# Mutating a minibinder against a C2 domain-containing protein

The target was a C2 domain-containing protein from Mesangiospermae, possibly just one domain of it.

Target sequence: MADGGPPPMVRRLAVEVVDARDLVPKDGLGTSSAYAVVDFDGQRKRTRTVPRDINPQWHERLEFAVPDPAAMHVEGLDVSLYHDRRFNPSGGGGKNHFLGRVRIYGSQFSRSGEEGIVYFPLEKRSLLSWIRGEVGLKIYYYDEPTVPPPPEDRPPEGGDNAPPPEVPPEAPKEL

Starting minibinder: GEDTYYLYISFEYDEDEGRYQLDVSVLRYDPQGNEHSDHFWQFKEDTPEEIRRKYESNPDLQETIKKYFQ

Modelled complex:
């Protein structure tokens, strides 16, 4: 049958977590070591941690599937920032590592090529939290073709997984 | 060089939400030493026992950890 038609298209949502500014310090030394968690449609991904900086820069692109493009514009996107306790100078029993959150609605997403950095004030979850600062995001969507899997001439033995990678001996990440 | 992989687990009680939070990351360090968080799971539950059940019964998490660390 005709394989020459265009491939099926899938929509992706890209969230570039650019930077944050003026975060609340949480490490007892006047800084925080922040990472961002981005949640879209039950898909949850995080950035790396930027150590000891209340104005961190990530420049990380996180991608999400958009299974229903018609519903995308009413979906919410949650960005939450957390202080990473790996970088505390002492193992304090600190209880609240939350640095703020923002919810962005799909009506604010741009088509790829039209996006720019938008800075969003971070919001608290409760009246007991002191939160400040803002997060810079680029939020855009695009459509891309799917790539069908290559055909196999003969089934190989096994084949759900590649062999596991060699894992180095675990070394604890200390402070 | 080659990438290296670390399993990082962070468990805390979130006083603002009144719930326990478990973050599980498979962190990859590339040959230049840059950190990448390729896999991440976050659980928020009322008790540590509920977190333990969710951690132990999550098939994607358990299969991923086996792939990199067994």
């Amino acid at each position: 049958m005709a394989d020459g038609g265009p491939p099926p298209m899938v929509r992706r949502l890209a969230v570039e977590v650019v930077d944050a500014r003026d975060l609340v310090p949480k490490d007892g030394l006047g800084t925080s070591s922040a990472y961002a968690v981005v949640d879209f449609d039950g898909q949850r991904k995080r950035t790396r941690t930027v150590p000891r900086d209340i104005n961190p820069q990530w420049h990380e692109r996180l991608e999400f599937a958009v299974p229903d493009p018609a519903a995308m514009h009413v979906e919410g996107l949650d960005v939450s920032l957390y202080h990473d306790r790996r970088f505390n100078p002492s193992g304090g029993g600190g209880k609240n590592h939350f640095l703020g959150r923002v919810r962005i609605y799909g009506s604010q997403f741009s088509r790829s090529g039209e996006e720019g950095i938008v800075y969003f004030p971070l919001e608290k979850r409760s009246l007991l939290s002191w939160i400040r600062g803002e997060v810079g995001l680029k939020i855009y969507y695009y459509d891309e073709p799917t790539v069908p899997p290559p055909p196999e001439d003969r089934p190989p033995e096994g084949g759900d997984n590649a062999p596991p990678p060699e894992v180095p001996p675990e070394a604890p990440k200390e402070l | 060089g080659e990438d290296t992989y670390y399993l990082y687990i962070s468990f805390e009680y979130d006083e603002d939400e009144g719930r326990y939070q478990l973050d599980v990351s498979v962190l990859r360090y590339d040959p230049q030493g840059n950190e990448h968080s390729d896999h991440f799971w976050q659980f928020k539950e009322d008790t540590p026992e509920e977190i333990r059940r969710k951690y132990e019964s999550n098939p994607d998490l358990q299969e991923t950890i086996k792939k990199y660390f067994q």

Every structure and change in binding described here was predicted by computation, not measured.

## Step 1: p.Phe69Trp

Binder Phe69, in the second helix, had no steady contact with the target. Compared with the starting design, the binder carrying p.Phe69Trp showed a large loss of predicted affinity and was dropped. It could not be placed confidently on the target, so no contacts explained the loss.

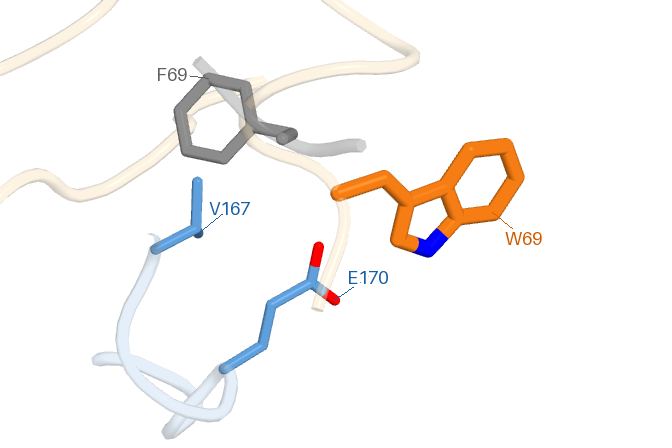
p.Phe69Trp overlaid on the earlier pose near target Val167 and Glu170, with the old side chain gray, the new one orange and target residues blue. Only one of the repeated predictions is pictured each time, with dashes for its possible hydrogen bonds; the text follows the consensus of the predictions, so the two can differ.

## Step 2: p.Leu27Trp

Binder Leu27, on the second strand, only grazed target Arg86. With tryptophan there, the binder was predicted to fall far short of the working design, which remained the starting sequence. No reliable pose emerged; perhaps the indole was too bulky to sit beside that arginine.

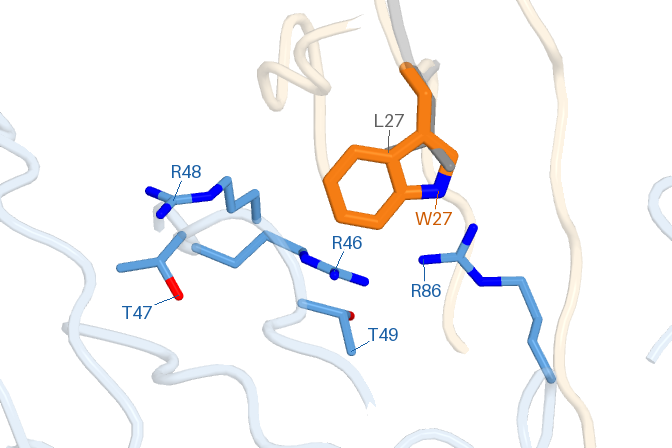
p.Leu27Trp overlaid on the earlier pose, near target Arg46, Arg48 and Arg86.

## Step 3: p.Glu15Asp and p.Glu63Tyr

The binder's loop residue Glu15 brushed target Lys95, while Glu63 in its second helix had no steady partner. The predicted effect on binding was favorable, and both mutations entered the working design. The pose shifted, leaving Asp15 lightly against target Asn96 and Tyr63 still unengaged. These contacts did not explain the gain, and neither mutation could be credited alone.

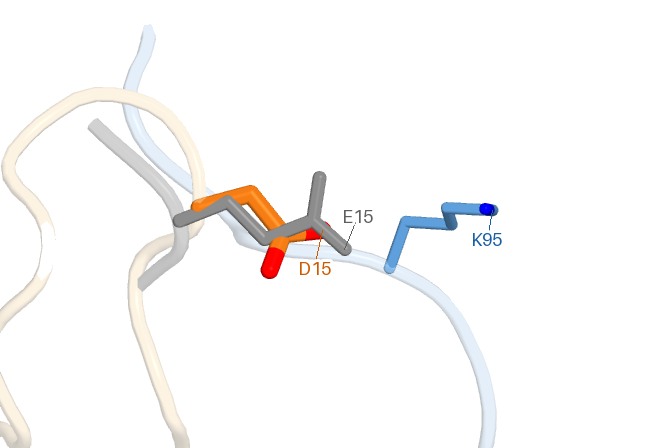
p.Glu15Asp beside target Lys95.

## Step 4: p.Glu17Gly and p.Tyr68Glu

Glu17, in the same binder loop, lay against target Arg125 in a salt bridge, and Tyr68 in the second helix just reached target Ala162. With these mutations the modelled complex weakened, and neither was kept. In the shifted pose Gly17 hardly met Arg125, Glu68 had no steady contact, and binder Phe11 left target Leu175. Binder Asp16 picked up packing and a salt bridge with Arg125, apparently too little compensation. Glycine may also have loosened the loop.

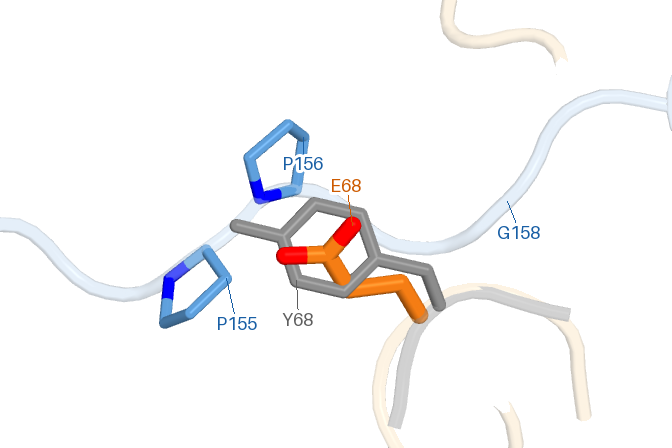
p.Tyr68Glu near target Pro155, Pro156 and Gly158, with the old binder overlaid on the new pose.

## Step 5: p.Glu35Gln

Binder Glu35, on the third strand, formed salt bridges with target Arg46 and Arg86, rested against Arg48 and hydrogen-bonded to the Thr49 backbone. Carrying p.Glu35Gln, the binder was expected to be far weaker than the working design, so glutamate stayed. The variant had no dependable pose. Glutamine has nearly the same shape but is neutral, which suggested that this arginine cluster needed the negative charge.

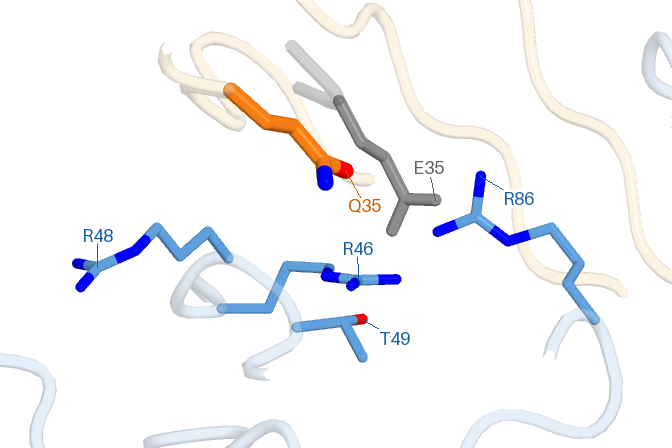
p.Glu35Gln among target Arg46, Arg48, Thr49 and Arg86.

## Step 6: p.Ser37Thr

Further along that strand, binder Ser37 sat against target Arg46. With p.Ser37Thr, the binder was predicted to hold the target much less firmly, and the mutation was discarded. Its placement became uncertain. Threonine keeps the hydroxyl and adds a methyl branch near the backbone, which may have fitted poorly against the arginine.

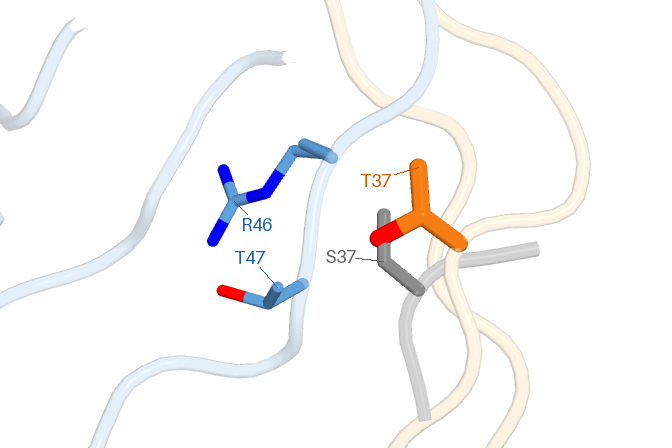
p.Ser37Thr beside target Arg46 and Thr47.

## Step 7: p.Ser37Ala

The same serine, against target Arg46, next became alanine. Relative to the working design, this binder gained predicted affinity, and the mutation was carried forward. Ala37 still rested on Arg46, although the pose moved and binder Phe11 lost its contact with target Leu175. The hydroxyl seemed dispensable, and a plain methyl may have better suited the aliphatic part of the arginine.

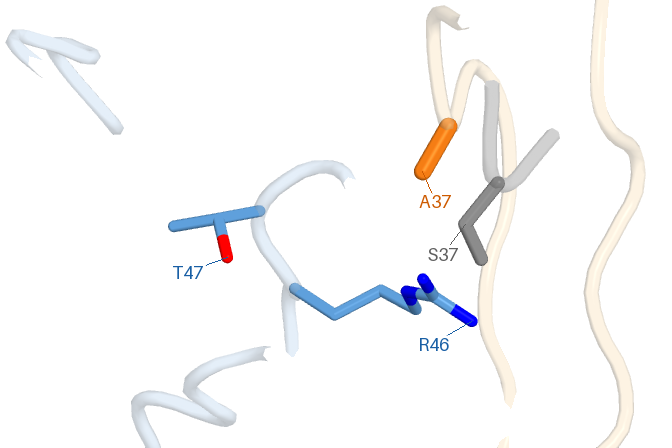
p.Ser37Ala beside target Arg46 and Thr47.

## Step 8: p.Glu17Met and p.Glu49Ile

Binder Glu17 still packed against target Arg125 and paired with its charge, whereas Glu49 in the first helix made no steady contact. The double mutant underperformed the working design by a wide predicted margin and was dropped. Neither new side chain engaged the target, and as the pose shifted, binder Glu12 lost its hydrogen bond and packing with target His97. Removing the Glu17 carboxylate was a plausible cause, as in step 4, though a second mutation accompanied it both times.

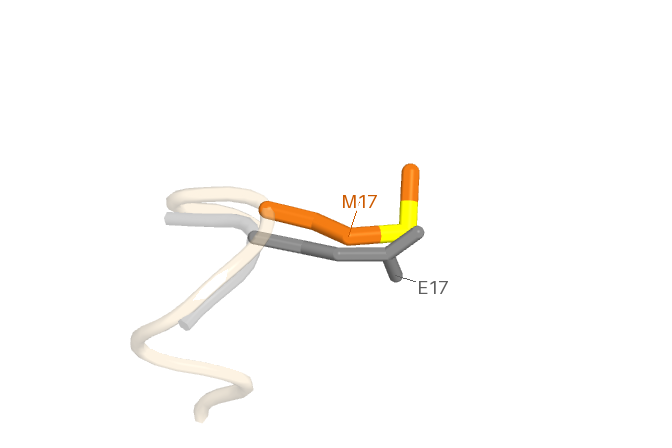
p.Glu17Met with the old binder overlaid on the new pose and no target residue close enough to draw.

## Step 9: p.Asp23Gln and p.Ala37Phe

On the binder's second strand, Asp23 hydrogen-bonded to target Tyr35; on its third, Ala37 touched target Arg46. The computed effect on binding was unfavorable, and the working design stood. Gln23 and Phe37 kept those contacts, and the binder moved so that its Tyr5 met target Pro156 and its Tyr6 met Ala162 and Pro163. However, binder Ser25 lost its hydrogen bond to Arg46, and Glu35 lost both its salt bridge to Arg46 and its packing against Arg48. The phenyl ring may have disturbed this network, but its effect was not isolated.

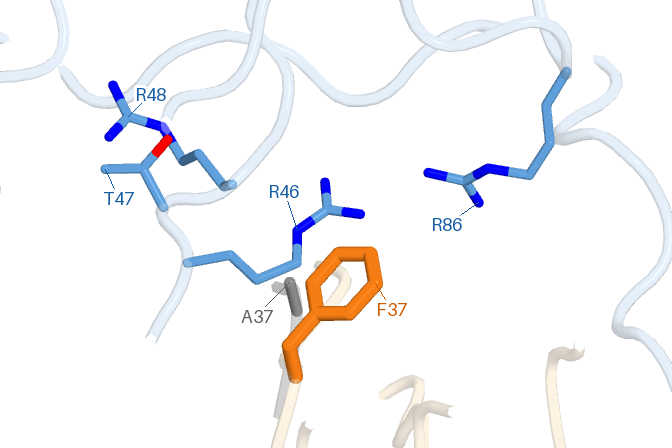
p.Ala37Phe near target Arg46, Thr47, Arg48 and Arg86.

## Step 10: p.Ser25Asn and p.Tyr29Phe

Ser25 and Tyr29, on the binder's second strand, hydrogen-bonded to target Arg46 and Arg86, respectively. After both mutations the modelled complex stayed about as strong, and they were not retained. Asn25 preserved the bond to Arg46, while Phe29, lacking the hydroxyl, only skimmed Arg86. In the altered pose binder Ser10 bonded to target Asn96, and binder Glu12 traded target His97 for Lys95 and the Asn96 backbone. Gains and losses may have cancelled.

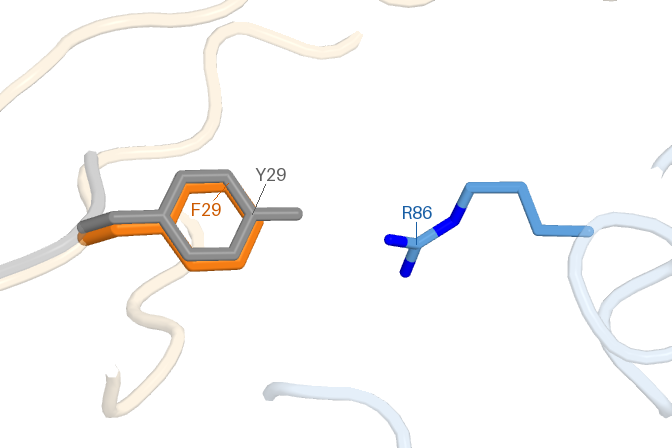
p.Tyr29Phe beside target Arg86, with the old binder overlaid on the new pose.

## Step 11: p.Ser10Asn and p.Glu12Gln

On the binder's first strand, Ser10 grazed target Arg85, while Glu12 formed a salt bridge with it and both packed against and hydrogen-bonded to target His97. Carrying the two amides, the binder was predicted to be stronger and became the working design.

Asn10 now hydrogen-bonded to Arg85, and Gln12 lay against target Asn96, bonding to its backbone. As the pose shifted, target Lys95 gained a backbone hydrogen bond from binder Tyr13 and a salt bridge with binder Asp15. This wider polar network probably outweighed the lost contacts, though the two mutations' shares could not be separated.

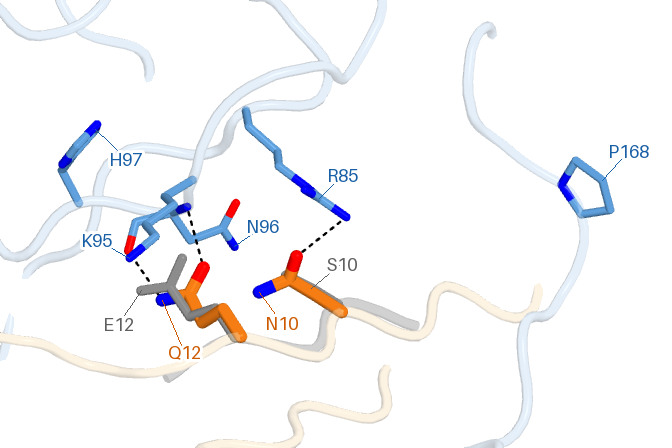
p.Ser10Asn and p.Glu12Gln near target Arg85, Lys95, Asn96 and His97.

## Step 12: p.Gln12Tyr and p.Asp15Glu

Binder Gln12 engaged target Asn96, and binder Asp15 paired with target Lys95. With tyrosine and glutamate in their places, the binder held the target less firmly in the prediction, and both were rejected. The pose changed: Tyr12 leaned on target His97, Glu15 scarcely reached Lys95, and the backbone bond from binder Tyr13 disappeared. The network around Lys95 and Asn96 seemed to prefer the smaller pair.

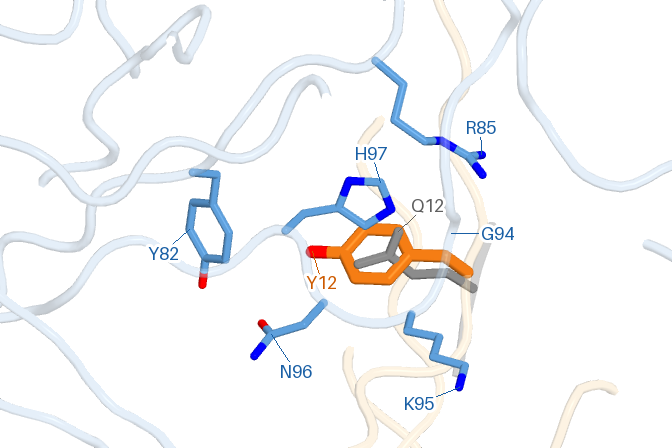
p.Gln12Tyr near target Arg85, Lys95, Asn96 and His97.

## Step 13: p.Tyr55Val

Binder Tyr55, in the first helix, had no lasting target contact. Against the working design, the valine variant showed essentially no change in predicted affinity and was not adopted. The pose moved, but Val55 was equally unengaged, consistent with a position that contributed little to the interface.

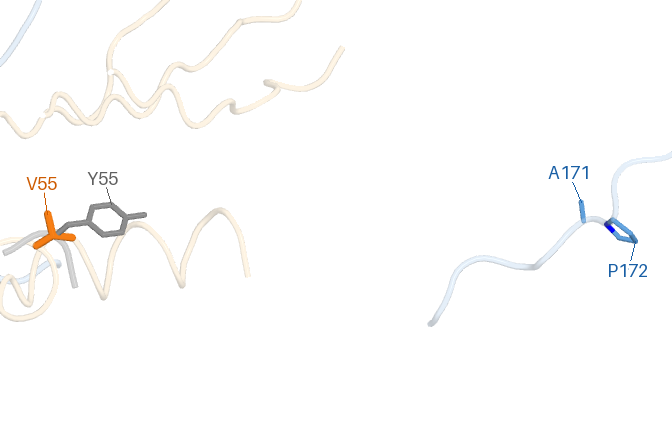
p.Tyr55Val with target Ala171 and Pro172.

## Step 14: p.Tyr6Leu

Binder Tyr6, on the first strand, rested against target Pro163. The leucine variant was predicted to perform like the working design, so tyrosine stayed. In the shifted pose Leu6 made only glancing contact with target Arg86. Aromatic rings often pack well on proline, but this pairing apparently added little.

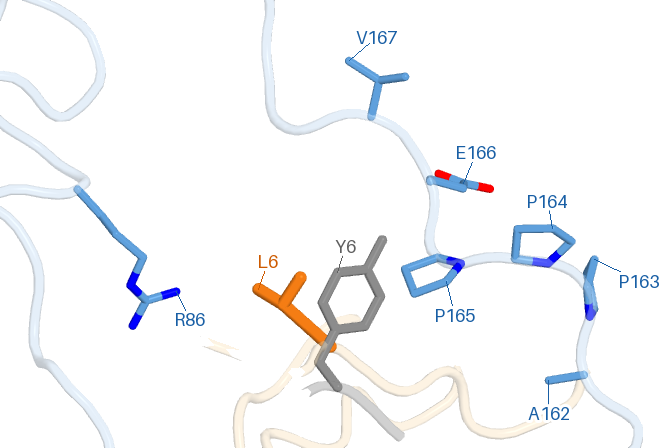
p.Tyr6Leu near target Arg86, Ala162 and Pro163.

## Step 15: p.Tyr6Lys and p.Asp16Trp

Binder Tyr6 again started on target Pro163. Asp16, in the binder's loop, lay against target Arg125 in a salt bridge and hydrogen-bonded to target Ser129. The computed effect on binding was neutral, and neither mutation was kept.

Lys6 found no steady partner, while Trp16 packed against target Phe98, Arg101, Arg125 and Leu128 and made a backbone hydrogen bond to Arg125. With the change in pose, binder Asp14 and Glu17 lost their salt bridges to Arg125. Glu17 paired with Arg101 instead, and binder Lys44 came near that same positive charge. The new packing may only have offset poorer electrostatics.

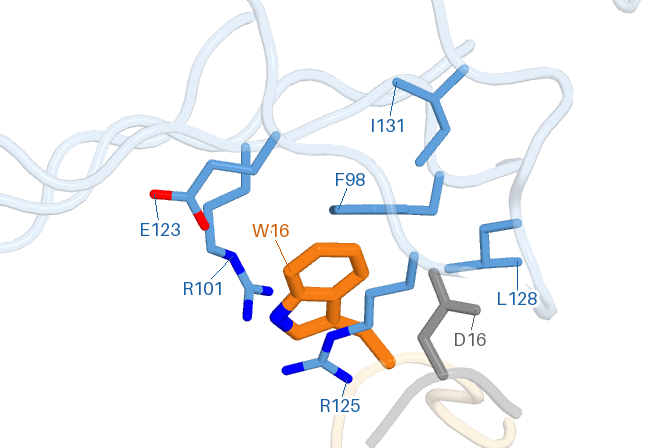
p.Asp16Trp among target Phe98, Arg101, Arg125 and Leu128, with the old binder overlaid on the new pose.

## Step 16: p.Ile9Asn and p.Arg52Asn

Neither Ile9, on the binder's first strand, nor Arg52, in its first helix, steadily touched the target. The two mutations left the predicted strength of the complex about the same and were not carried forward. Neither asparagine engaged the target. The pose shifted and binder Lys44 lost its hydrogen bond to target Tyr82, hinting that this bond was not essential.

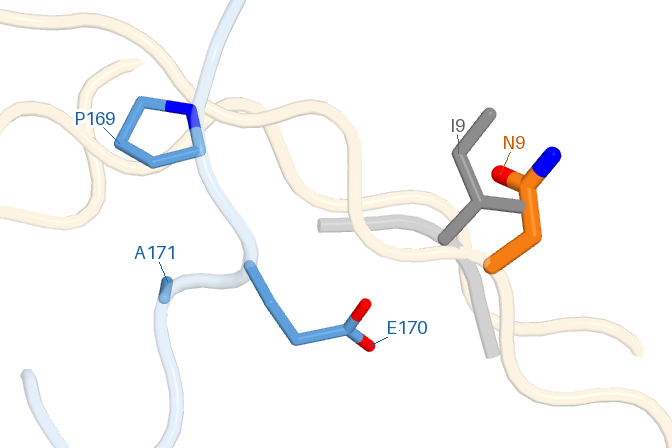
p.Ile9Asn with target Pro169, Glu170 and Ala171.

## The final design

The best design came from step 11 and carried p.Ser10Asn, p.Glu12Gln, p.Glu15Asp, p.Ser37Ala and p.Glu63Tyr. It was predicted to bind far better than the start, with a confidently modelled interface.

Final sequence: GEDTYYLYINFQYDDDEGRYQLDVSVLRYDPQGNEHADHFWQFKEDTPEEIRRKYESNPDLQYTIKKYFQ

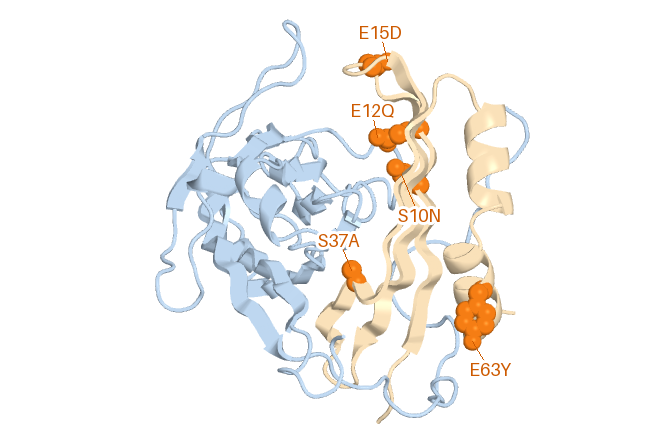
The final complex, with the target pale blue, the binder pale orange and side chains that differ from the start as orange spheres.

## What this target wanted

The predictions favored acidic and polar side chains on the binder's strands and loop, facing a site rich in arginine. The clearest preferences lay around target Arg46 and Arg86: a negative charge at binder position 35 and a small, unbranched alanine at 37. Binder Asp14, Asp16 and Glu17 surrounded target Arg125, and both variants lacking Glu17 fared worse. More charge was not always better, since neutral amides at 10 and 12, alongside Asp15, were favored against target Arg85, Asn96 and Lys95.

Binder Asp23, Ser25 and Tyr29 supplied hydrogen bonds to target Tyr35, Arg46 and Arg86, respectively. Binder Phe40 covered target Val37 and Arg44 through Arg46, and binder Gln42 made a backbone bond to Arg44, although neither was varied.

The predictions disfavored neutralizing Glu35, threonine at 37, and tryptophan at 27 or 69. Aromatic rings at 12 and 37 also fared worse, though only paired mutations tested them. Changes at 6, 9, 52 and 55 brought no predicted gain.